Student: What is the starting design, and how does it sit on its target?

The target, an ATPase from Sphingomonas koreensis or possibly one domain of it: MTPPEHAKFIVERRLPGSPAHAFRFWAEPDLKRIWTGCHADWEELENRFAFSPGAIESVRWRMPDGQEFAVRIHYFEILAAQRIVYAYDMALGGRCISVSLVTVEFVPADGETLMRFTEQAAFLDGSDSAARIAGTHEGFDRLVLLMAEAHNA

The starting design, an 82-residue minibinder: MTEDELRALKALAKELSQFSARGGRGPRARELIILALIVMLKMIARRYKREGDEEAYREVKKMLKNLRRNLRRARRRRRRRR

A model of the two together, with the target as the first chain:
């Protein structure tokens, strides 16, 4: 049996608007699901939004091949417009495939916001961190585009 | 735009439409659906630009122009209700 692979990575993004504005896209369920919903051909089965310390958020999908993919998020700390600390796990076909600790920070930067995302992950199924890092960048690309379009209203 | 990309965009619109119907989010649901479609099309446009496919890029830009017009209309209707 191969030991779990561990990885740490940091992604930084400059976001339009204030830290409070950027924070809304994590805190408001309708906004969060737009940039985190990265698979148009997946069927959403459950979306239990919960955004407070001690809360557990869960999202489940059915993929085109019939398997279920699930994410559960365990919030430890939420400081409005400043920092979010949470752990999350991912399950494929009912089997846990990874567990991660995440810190998201929002810092004012000349009328914009510097968001720093730090993830420390354990991969339990032989997958590698490259796919996780790429998927994170794609999600944040969607976040940047969403914020720009929402801001220019 | 390829058939696969068009199918993916239609599926996304359907999923967001179904969420709005089930969730009862009212007039904001149309705005959110348009925003999601714009984000997806901008990702596709960036890819076509990177690949140098000028015709596909131009087609997506036309779709974006129409969606942005619809977004402005949806936002004006929400403001009138305030």
């Amino acid at each position: 049996m191969t030991p779990p692979e561990h990885a740490k990575f940091i992604v930084e993004r400059r976001l339009p608007g204030s830290p409070a504005h950027a924070f809304r896209f994590w805190a408001e369920p309708d906004l969060k699901r737009i940039w985190t919903g990265c698979h148009a051909d997946w069927e959403e089965l459950e979306n239990r939004f919960a955004f407070s310390p001690g809360a557990i958020e869960s999202v489940r999908w059915r993929m085109p091949d019939g398997q279920e993919f699930a994410v559960r998020i365990h919030y430890f700390e939420i400081l409005a417009a400043q920092r979010i600390v949470y752990a999350y796990d991912m399950a494929l076909g009912g089997r846990c495939i990874s567990v991660s600790l995440v810190t998201v920070e929002f810092v004012p930067a000349d009328g914009e916001t510097l968001m720093r995302f730090t993830e420390q992950a354990a991969f339990l199924d032989g997958s590698d961190s490259a796919a996780r890092i790429a998927g994170t960048h794609e999600g944040f690309d969607r976040l940047v585009l969403l914020m720009a379009e929402a801001h220019n209203a | 735009m390829t058939e696969d990309e068009l199918r993916a965009l239609k599926a996304l619109a359907k999923e967001l439409s179904q969420f709005s119907a089930r969730g009862g989010r009212g007039p904001r649901a149309r705005e959110l659906i348009i925003l999601a479609l714009i984000v997806m099309l901008k990702m596709i446009a960036r890819r076509y630009k990177r690949e140098g496919d000028e015709e596909a890029y131009r087609e997506v830009k036309k779709m974006l122009k129409n969606l942005r017009r619809n977004l402005r209309r949806a936002r004006r209707r929400r403001r009138r209700r305030r």

Tutor: All structures and binding effects here are model predictions, and experiments might disagree. The binder has three helices. On its second, Leu35, Ile38, Val39, Lys42 and Met43 lie against the target helix bearing Asp141, Arg142, Leu145, Leu146 and Glu149, while Leu32 and Ala36 meet the target's Asp30 and Ile34. The third helix reaches the target's Glu149 and Ala153, and the first touches its loop at Ala40.

Student: The first round changes the binder with p.Leu35Arg and p.Arg68Lys. Leu35 rests on the target's Leu146 and Glu149, and Arg68 forms a salt bridge with that glutamate. What happens?

Tutor: The variant is predicted to bind more weakly and has no reliable pose. Arginine may be uncomfortable against the target's greasy Leu146, though the shorter lysine could also contribute.

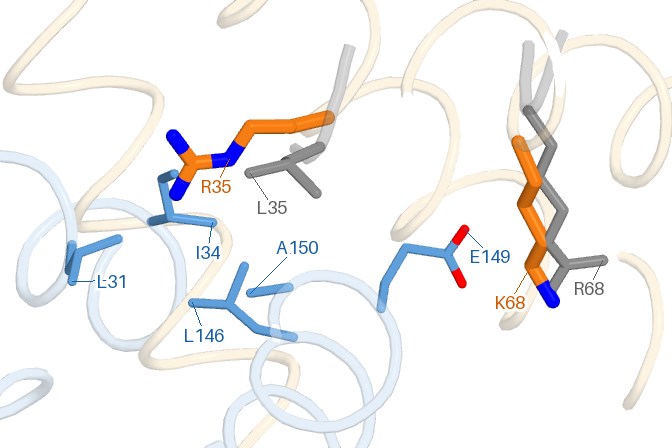
p.Leu35Arg and p.Arg68Lys on the earlier pose near target Leu146 and Glu149, with old side chains gray, new ones orange and target residues blue. In every panel, a dashed line is a polar contact in that particular model; the text counts only contacts that most of the models share.

Student: What about p.Ala11Met with p.Phe19Glu? Ala11 grazes the target's Ala40, and Phe19 has no lasting partner there.

Tutor: The modelled interface deteriorates sharply, leaving the placement uncertain. The contacts don't explain this; perhaps Phe19 supports the binder's own fold.

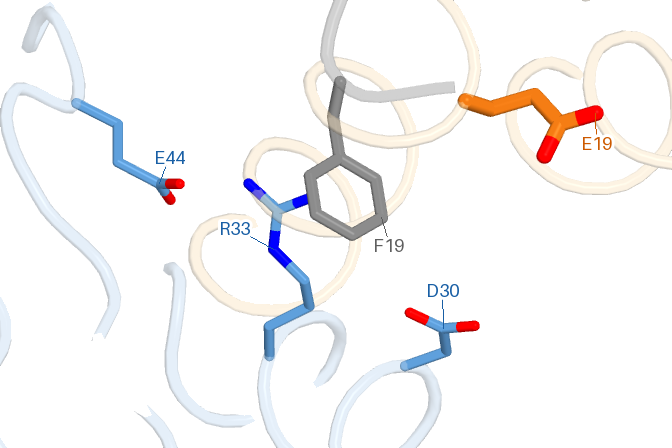
p.Phe19Glu on the earlier pose, with target Asp30, Arg33 and Glu44.

Student: Next come p.Leu32Phe and p.Leu35Trp, where the leucines meet the target's Asp30 and its Leu146 and Glu149, respectively.

Tutor: Predicted binding is much weaker, with no trustworthy arrangement. Both replacements are hydrophobic, so the trouble may be the bulk of either ring.

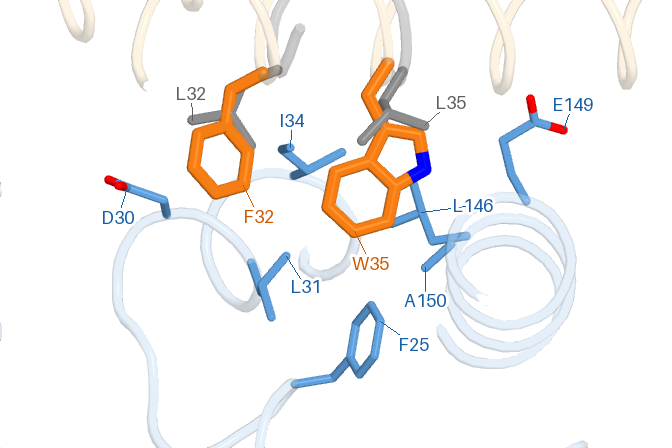
p.Leu35Trp and p.Leu32Phe beside target Asp30, Ile34, Leu146 and Glu149.

Student: And p.Leu35Lys with p.Arg68Gly, at the two positions flanking the target's Glu149?

Tutor: This is predicted to bind far more weakly, and no clear pose emerges. Lysine brings charge toward the target's Leu146, while glycine cannot form a salt bridge and tends to loosen helices. Either could be responsible.

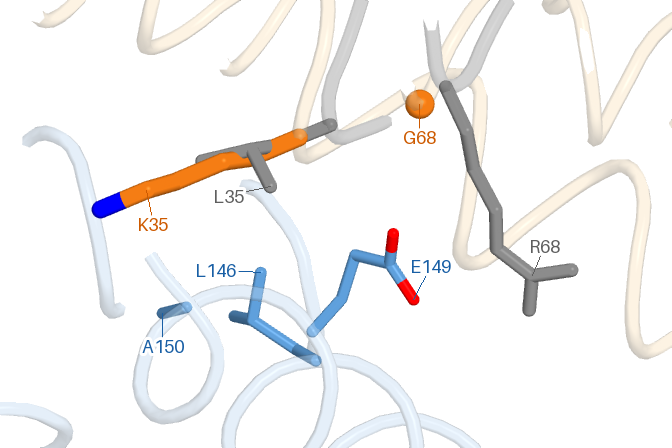
p.Leu35Lys and p.Arg68Gly on the earlier pose, near target Leu146 and Glu149.

Student: How about p.Leu32Phe with p.Arg68Val, replacing partners of the target's Asp30 and Glu149?

Tutor: The modelled interface deteriorates greatly and cannot be placed with confidence. Phe32 has now appeared in two poor variants, but valine also removes a polar partner for the glutamate.

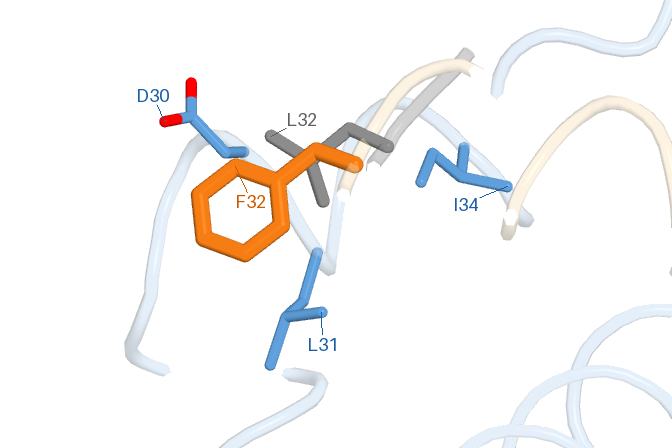
p.Leu32Phe on the earlier pose, by target Asp30, Leu31 and Ile34.

Student: Now p.Phe19Asp and p.Arg75Leu. Phe19 has no stable target contact; Arg75 hydrogen-bonds to the backbone of the target's Glu149 and leans on Ala153.

Tutor: Much weaker binding is predicted, without a dependable pose. Leucine cannot make that hydrogen bond, but this is also the second large drop with an acid at binder position 19.

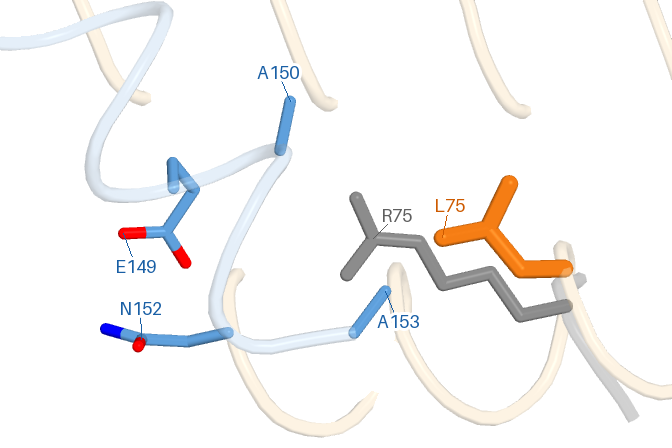
p.Arg75Leu on the earlier pose, near target Glu149 and Ala153.

Student: What of p.Ala8Phe and p.Ala36Lys? These alanines touch the target's Ala40 and Ile34, respectively.

Tutor: The pair is predicted to bind more tightly and becomes the current lead. Phe8 and Lys36 keep the same partners. The ring and lysine's hydrocarbon stem probably cover more surface, although their contributions can't be separated.

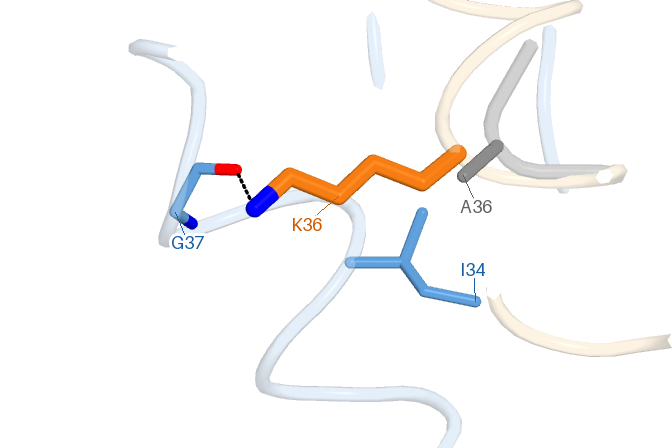
p.Ala36Lys beside target Ile34 and Gly37.

Student: On that background come p.Lys42His and p.Met43Tyr. Lys42 lies on the target's Leu145 and pairs with Glu149; Met43 spans its Asp141, Arg142 and Leu145.

Tutor: The modelled interface deteriorates. His42 keeps the target's Leu145 but lacks the salt bridge, and Tyr43 meets only its Arg142, hydrogen-bonding to the backbone. Despite gains elsewhere, binder Phe8 loses its contact and Arg75 its hydrogen bond. A rigid ring may follow this surface less well than methionine.

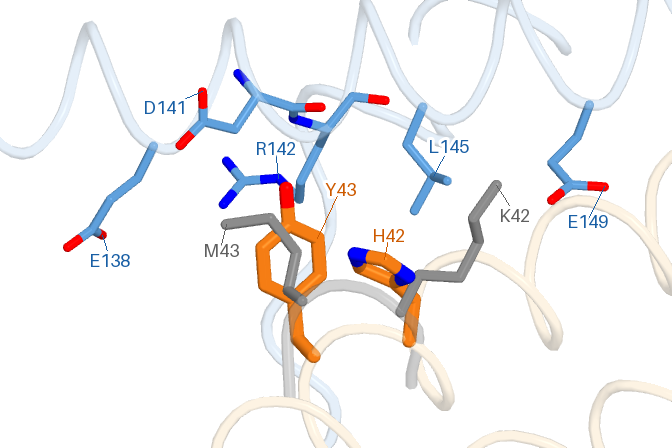
p.Met43Tyr and p.Lys42His against target Asp141, Arg142, Leu145 and Glu149.

Student: Suppose p.Met43Phe takes that same three-residue patch, alongside p.Arg22Asn at a position with no regular target contact?

Tutor: It is predicted to bind far more weakly. Phe43 keeps methionine's partners and adds the target's Glu138, and Asn22 stays unengaged, but binder Leu35 loses the target's Leu146. The ring may prop the helices apart, so a new contact need not help.

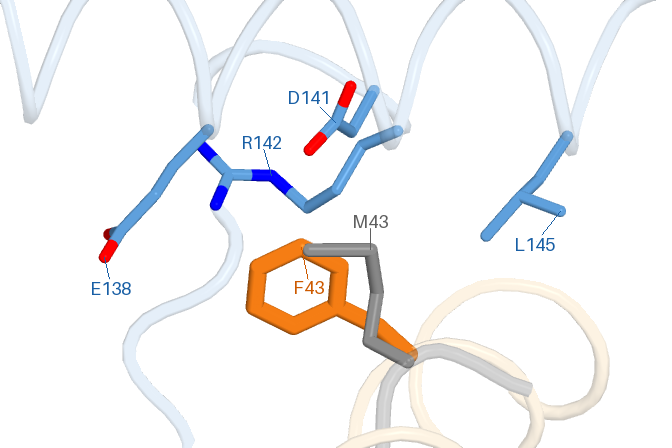
p.Met43Phe among target Glu138, Asp141, Arg142 and Leu145.

Student: Then p.Val39Glu with p.Lys42His? Val39 sits against the target's Arg142 and Leu146, and Lys42 against its Leu145 and Glu149.

Tutor: The modelled interface deteriorates severely, and the pose is unresolved. Burying an acid beside the target's Leu146 could cost more than pairing with its Arg142 would repay, though histidine may share the blame.

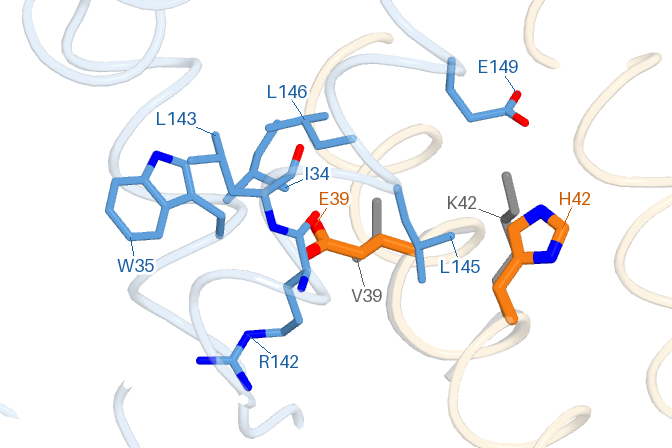
p.Val39Glu and p.Lys42His on the earlier pose, near target Arg142, Leu145, Leu146 and Glu149.

Student: In p.Arg22Glu and p.Arg79Leu, neither arginine consistently touches the target. How does that go?

Tutor: Predicted binding is about the same, so the current lead stays. Neither replacement finds a partner. This tolerance at position 22 suggests that Phe43 was the likelier problem in the round with Asn22.

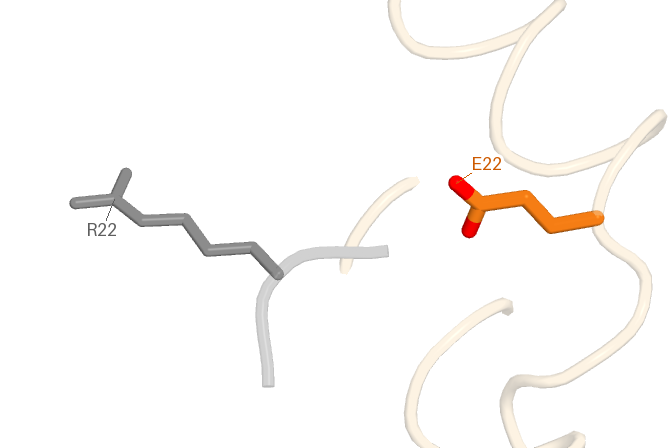
p.Arg22Glu, with the old binder laid onto the new pose and no target residue close enough to draw.

Student: And p.Arg22Phe with p.Arg68Trp, changing that unengaged arginine and the one bridging to the target's Glu149?

Tutor: The modelled interface holds roughly level, and neither change is kept. Phe22 makes no steady contact, while Trp68 lies against the target's Glu149 and hydrogen-bonds to it. A long-reaching donor can apparently stand in for the positive charge.

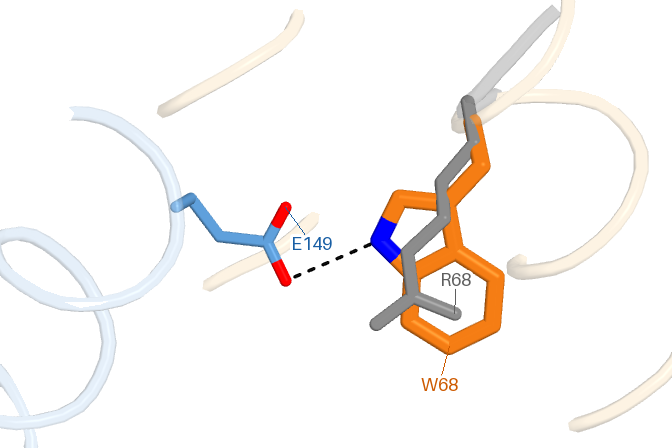
p.Arg68Trp beside target Glu149.

Student: Now p.Arg28Thr and p.Leu35Lys. Binder Arg28 brushes the target's Glu28, Asp30 and Leu31; Leu35 still covers its Leu146 and Glu149.

Tutor: Binding is predicted to be much weaker, with no convincing pose. Lysine at 35 again accompanies a large loss, consistent with a need for nonpolar packing, although threonine's effect is unknown.

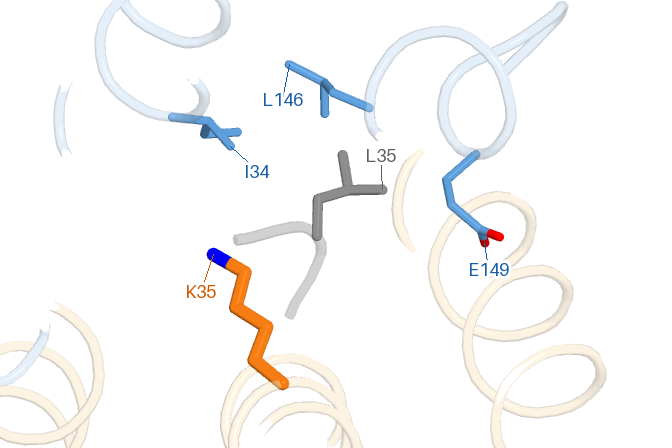
p.Leu35Lys on the earlier pose, near target Ile34, Leu146 and Glu149.

Student: What if those two residues, with the same contacts, undergo p.Arg28Leu and p.Leu35His?

Tutor: The modelled interface again deteriorates heavily, and the binder's position is unclear. Charged and aromatic replacements for Leu35 have all fared poorly, suggesting a snug aliphatic site, though each came with another change.

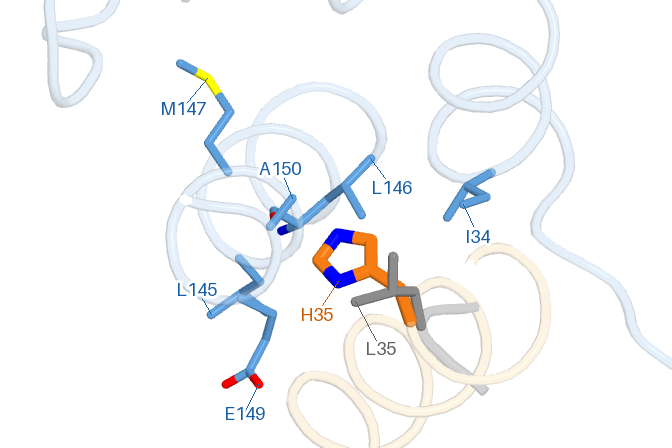
p.Leu35His on the earlier pose, by target Ile34, Leu146 and Glu149.

Student: Consider p.Leu9Val and p.Met43Ser. Leu9 just reaches the target's Ala40, while Met43 covers its Asp141, Arg142 and Leu145.

Tutor: That variant is predicted to bind more weakly. Val9 has no steady contact and Ser43 only skims the target's Leu145. Binder Lys42 adds packing against the target's Glu149, but binder Met40 loses the target's Ala40. Serine is probably too short, so position 43 seems to need both reach and flexibility.

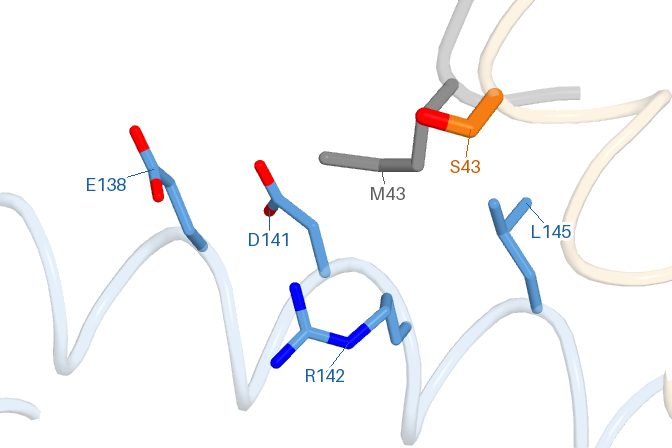
p.Met43Ser facing target Asp141, Arg142 and Leu145.

Student: How do p.Met40Ala and p.Leu71Phe fare? Binder Met40 rests on the target's Ala40, and Leu71 lightly touches its Glu149.

Tutor: Predicted binding barely moves, and the current lead stands. The new alanine loses contact, while Phe71 reaches the target's Ala153. Binder Phe8 gains the target's Cys38 and His39, and binder Ala11 settles on its Ala40, but Arg75 loses its hydrogen bond. Gains and losses may cancel.

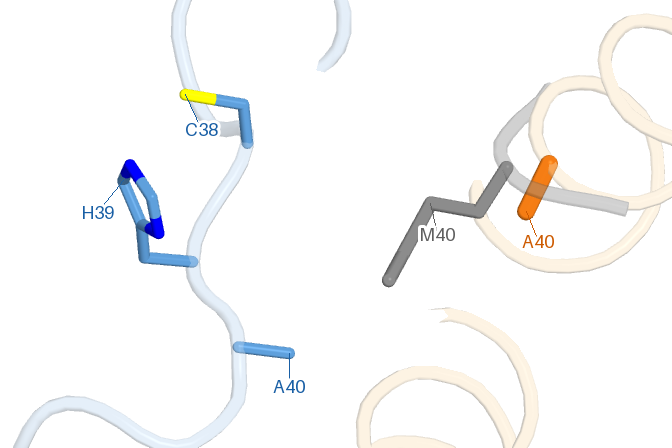
p.Met40Ala near target Cys38, His39 and Ala40.

Student: What about p.Met40Gln with p.Arg75Gln? The methionine contacts the target's Ala40; the arginine contacts its Ala153 and the backbone of Glu149.

Tutor: The modelled interface improves, making this the current lead. Gln40 keeps the target's Ala40, and Gln75 keeps its Ala153 without the hydrogen bond. Binder Glu5 now packs against the target's Ala40 and hydrogen-bonds to its backbone, despite nearing the like-charged Asp41. Closer engagement of that loop may explain the gain, but neither change can claim it alone.

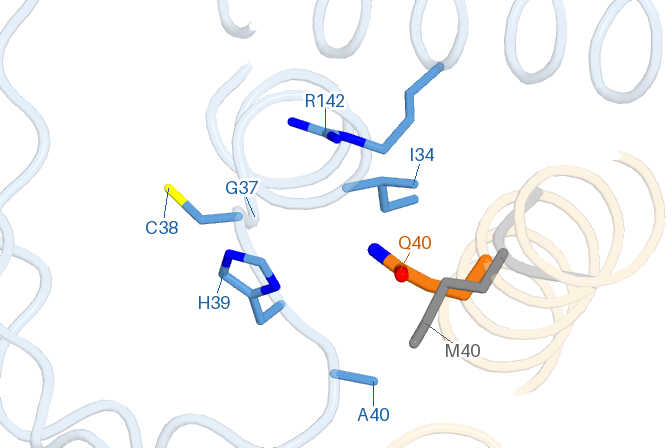
p.Met40Gln beside target His39, Ala40 and Arg142.

Student: From there, p.Arg28Tyr and p.Lys42Leu? Arg28 is near the target's similarly charged Arg24, and Lys42 still holds its Leu145 and Glu149.

Tutor: This is predicted to bind much more weakly. The binder adopts a different pose, in which neither new residue has a steady partner. Every replacement of Arg28 has accompanied a large drop, so it may matter in a way its contacts don't reveal.

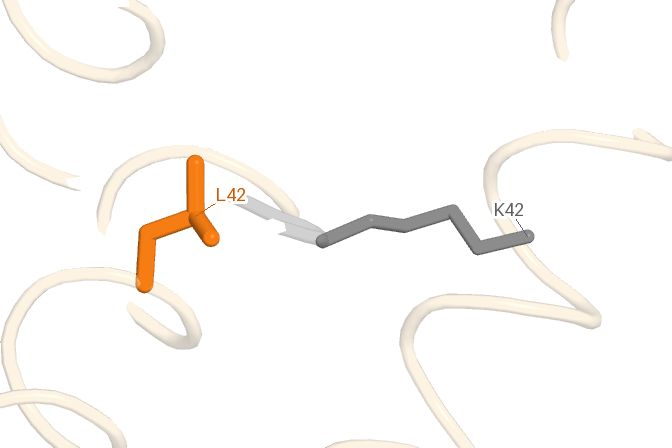
p.Lys42Leu, with the old binder laid onto the new pose and no target residue near enough to draw.

Student: And p.Lys36Tyr with p.Lys42Leu? Lys36 lies along the target's Ile34, and Lys42 meets its Leu145 and Glu149.

Tutor: These are predicted to bind more tightly, and both are carried forward. Tyr36 rests on the target's Ile34 and Leu42 on its Leu145, without the salt bridge. Hydrophobic surfaces plausibly suit both partners. Since Leu42 is accommodated here, the previous drop more likely involves Tyr28.

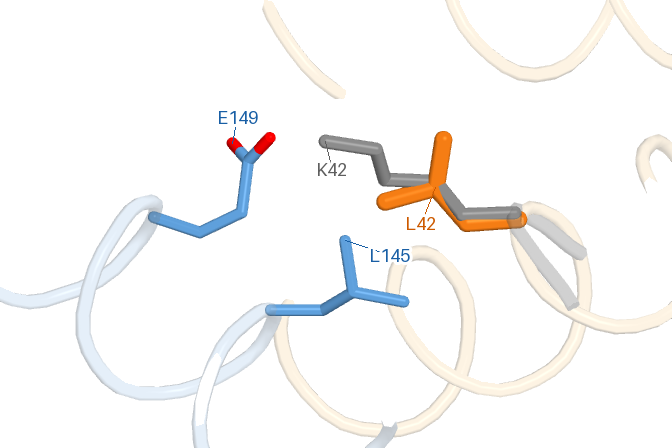
p.Lys42Leu beside target Leu145 and Glu149.

Student: Which design comes out best overall?

Tutor: That one, carrying p.Ala8Phe, p.Ala36Tyr, p.Met40Gln, p.Lys42Leu and p.Arg75Gln. It is predicted to bind far more tightly than the start, with a confidently modelled interface that also includes a salt bridge from binder Arg46 to target Asp141.

Its sequence is: MTEDELRFLKALAKELSQFSARGGRGPRARELIILYLIVQLLMIARRYKREGDEEAYREVKKMLKNLRRNLRRAQRRRRRRR

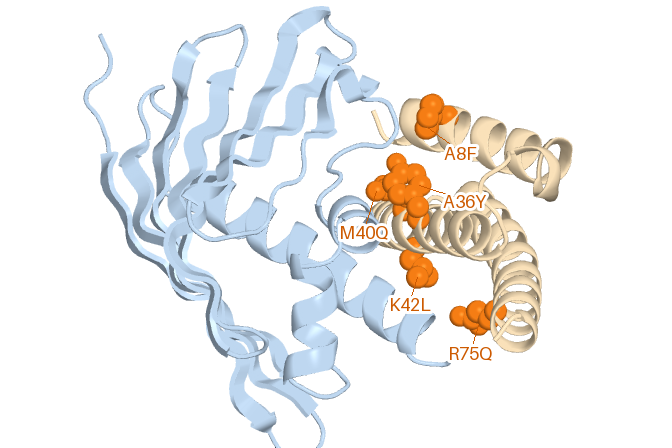
The whole final complex, with the target pale blue, the binder pale orange and side chains that differ from the start as orange spheres.

Student: So what does this target want from a binder?

Tutor: The predictions favor a nonpolar, non-aromatic core on the binder's second helix: Leu35 and Val39 against the target's Leu146, Leu42 on its Leu145, and flexible Met43 across its Asp141, Arg142 and Leu145. Around that core, they favor larger side chains, such as Tyr36 on the target's Ile34 and Phe8 on its Ala40, along with glutamines at binder positions 40 and 75. Position 68 suits a long hydrogen-bond donor for the target's Glu149, while 22 and 79 appear tolerant.

They disfavor charge at binder positions 35 and 39, rings at 32, 35 and 43, serine at 43, acids at 19 and replacement of Arg28. Because every round pairs two changes, each of these preferences remains an inference.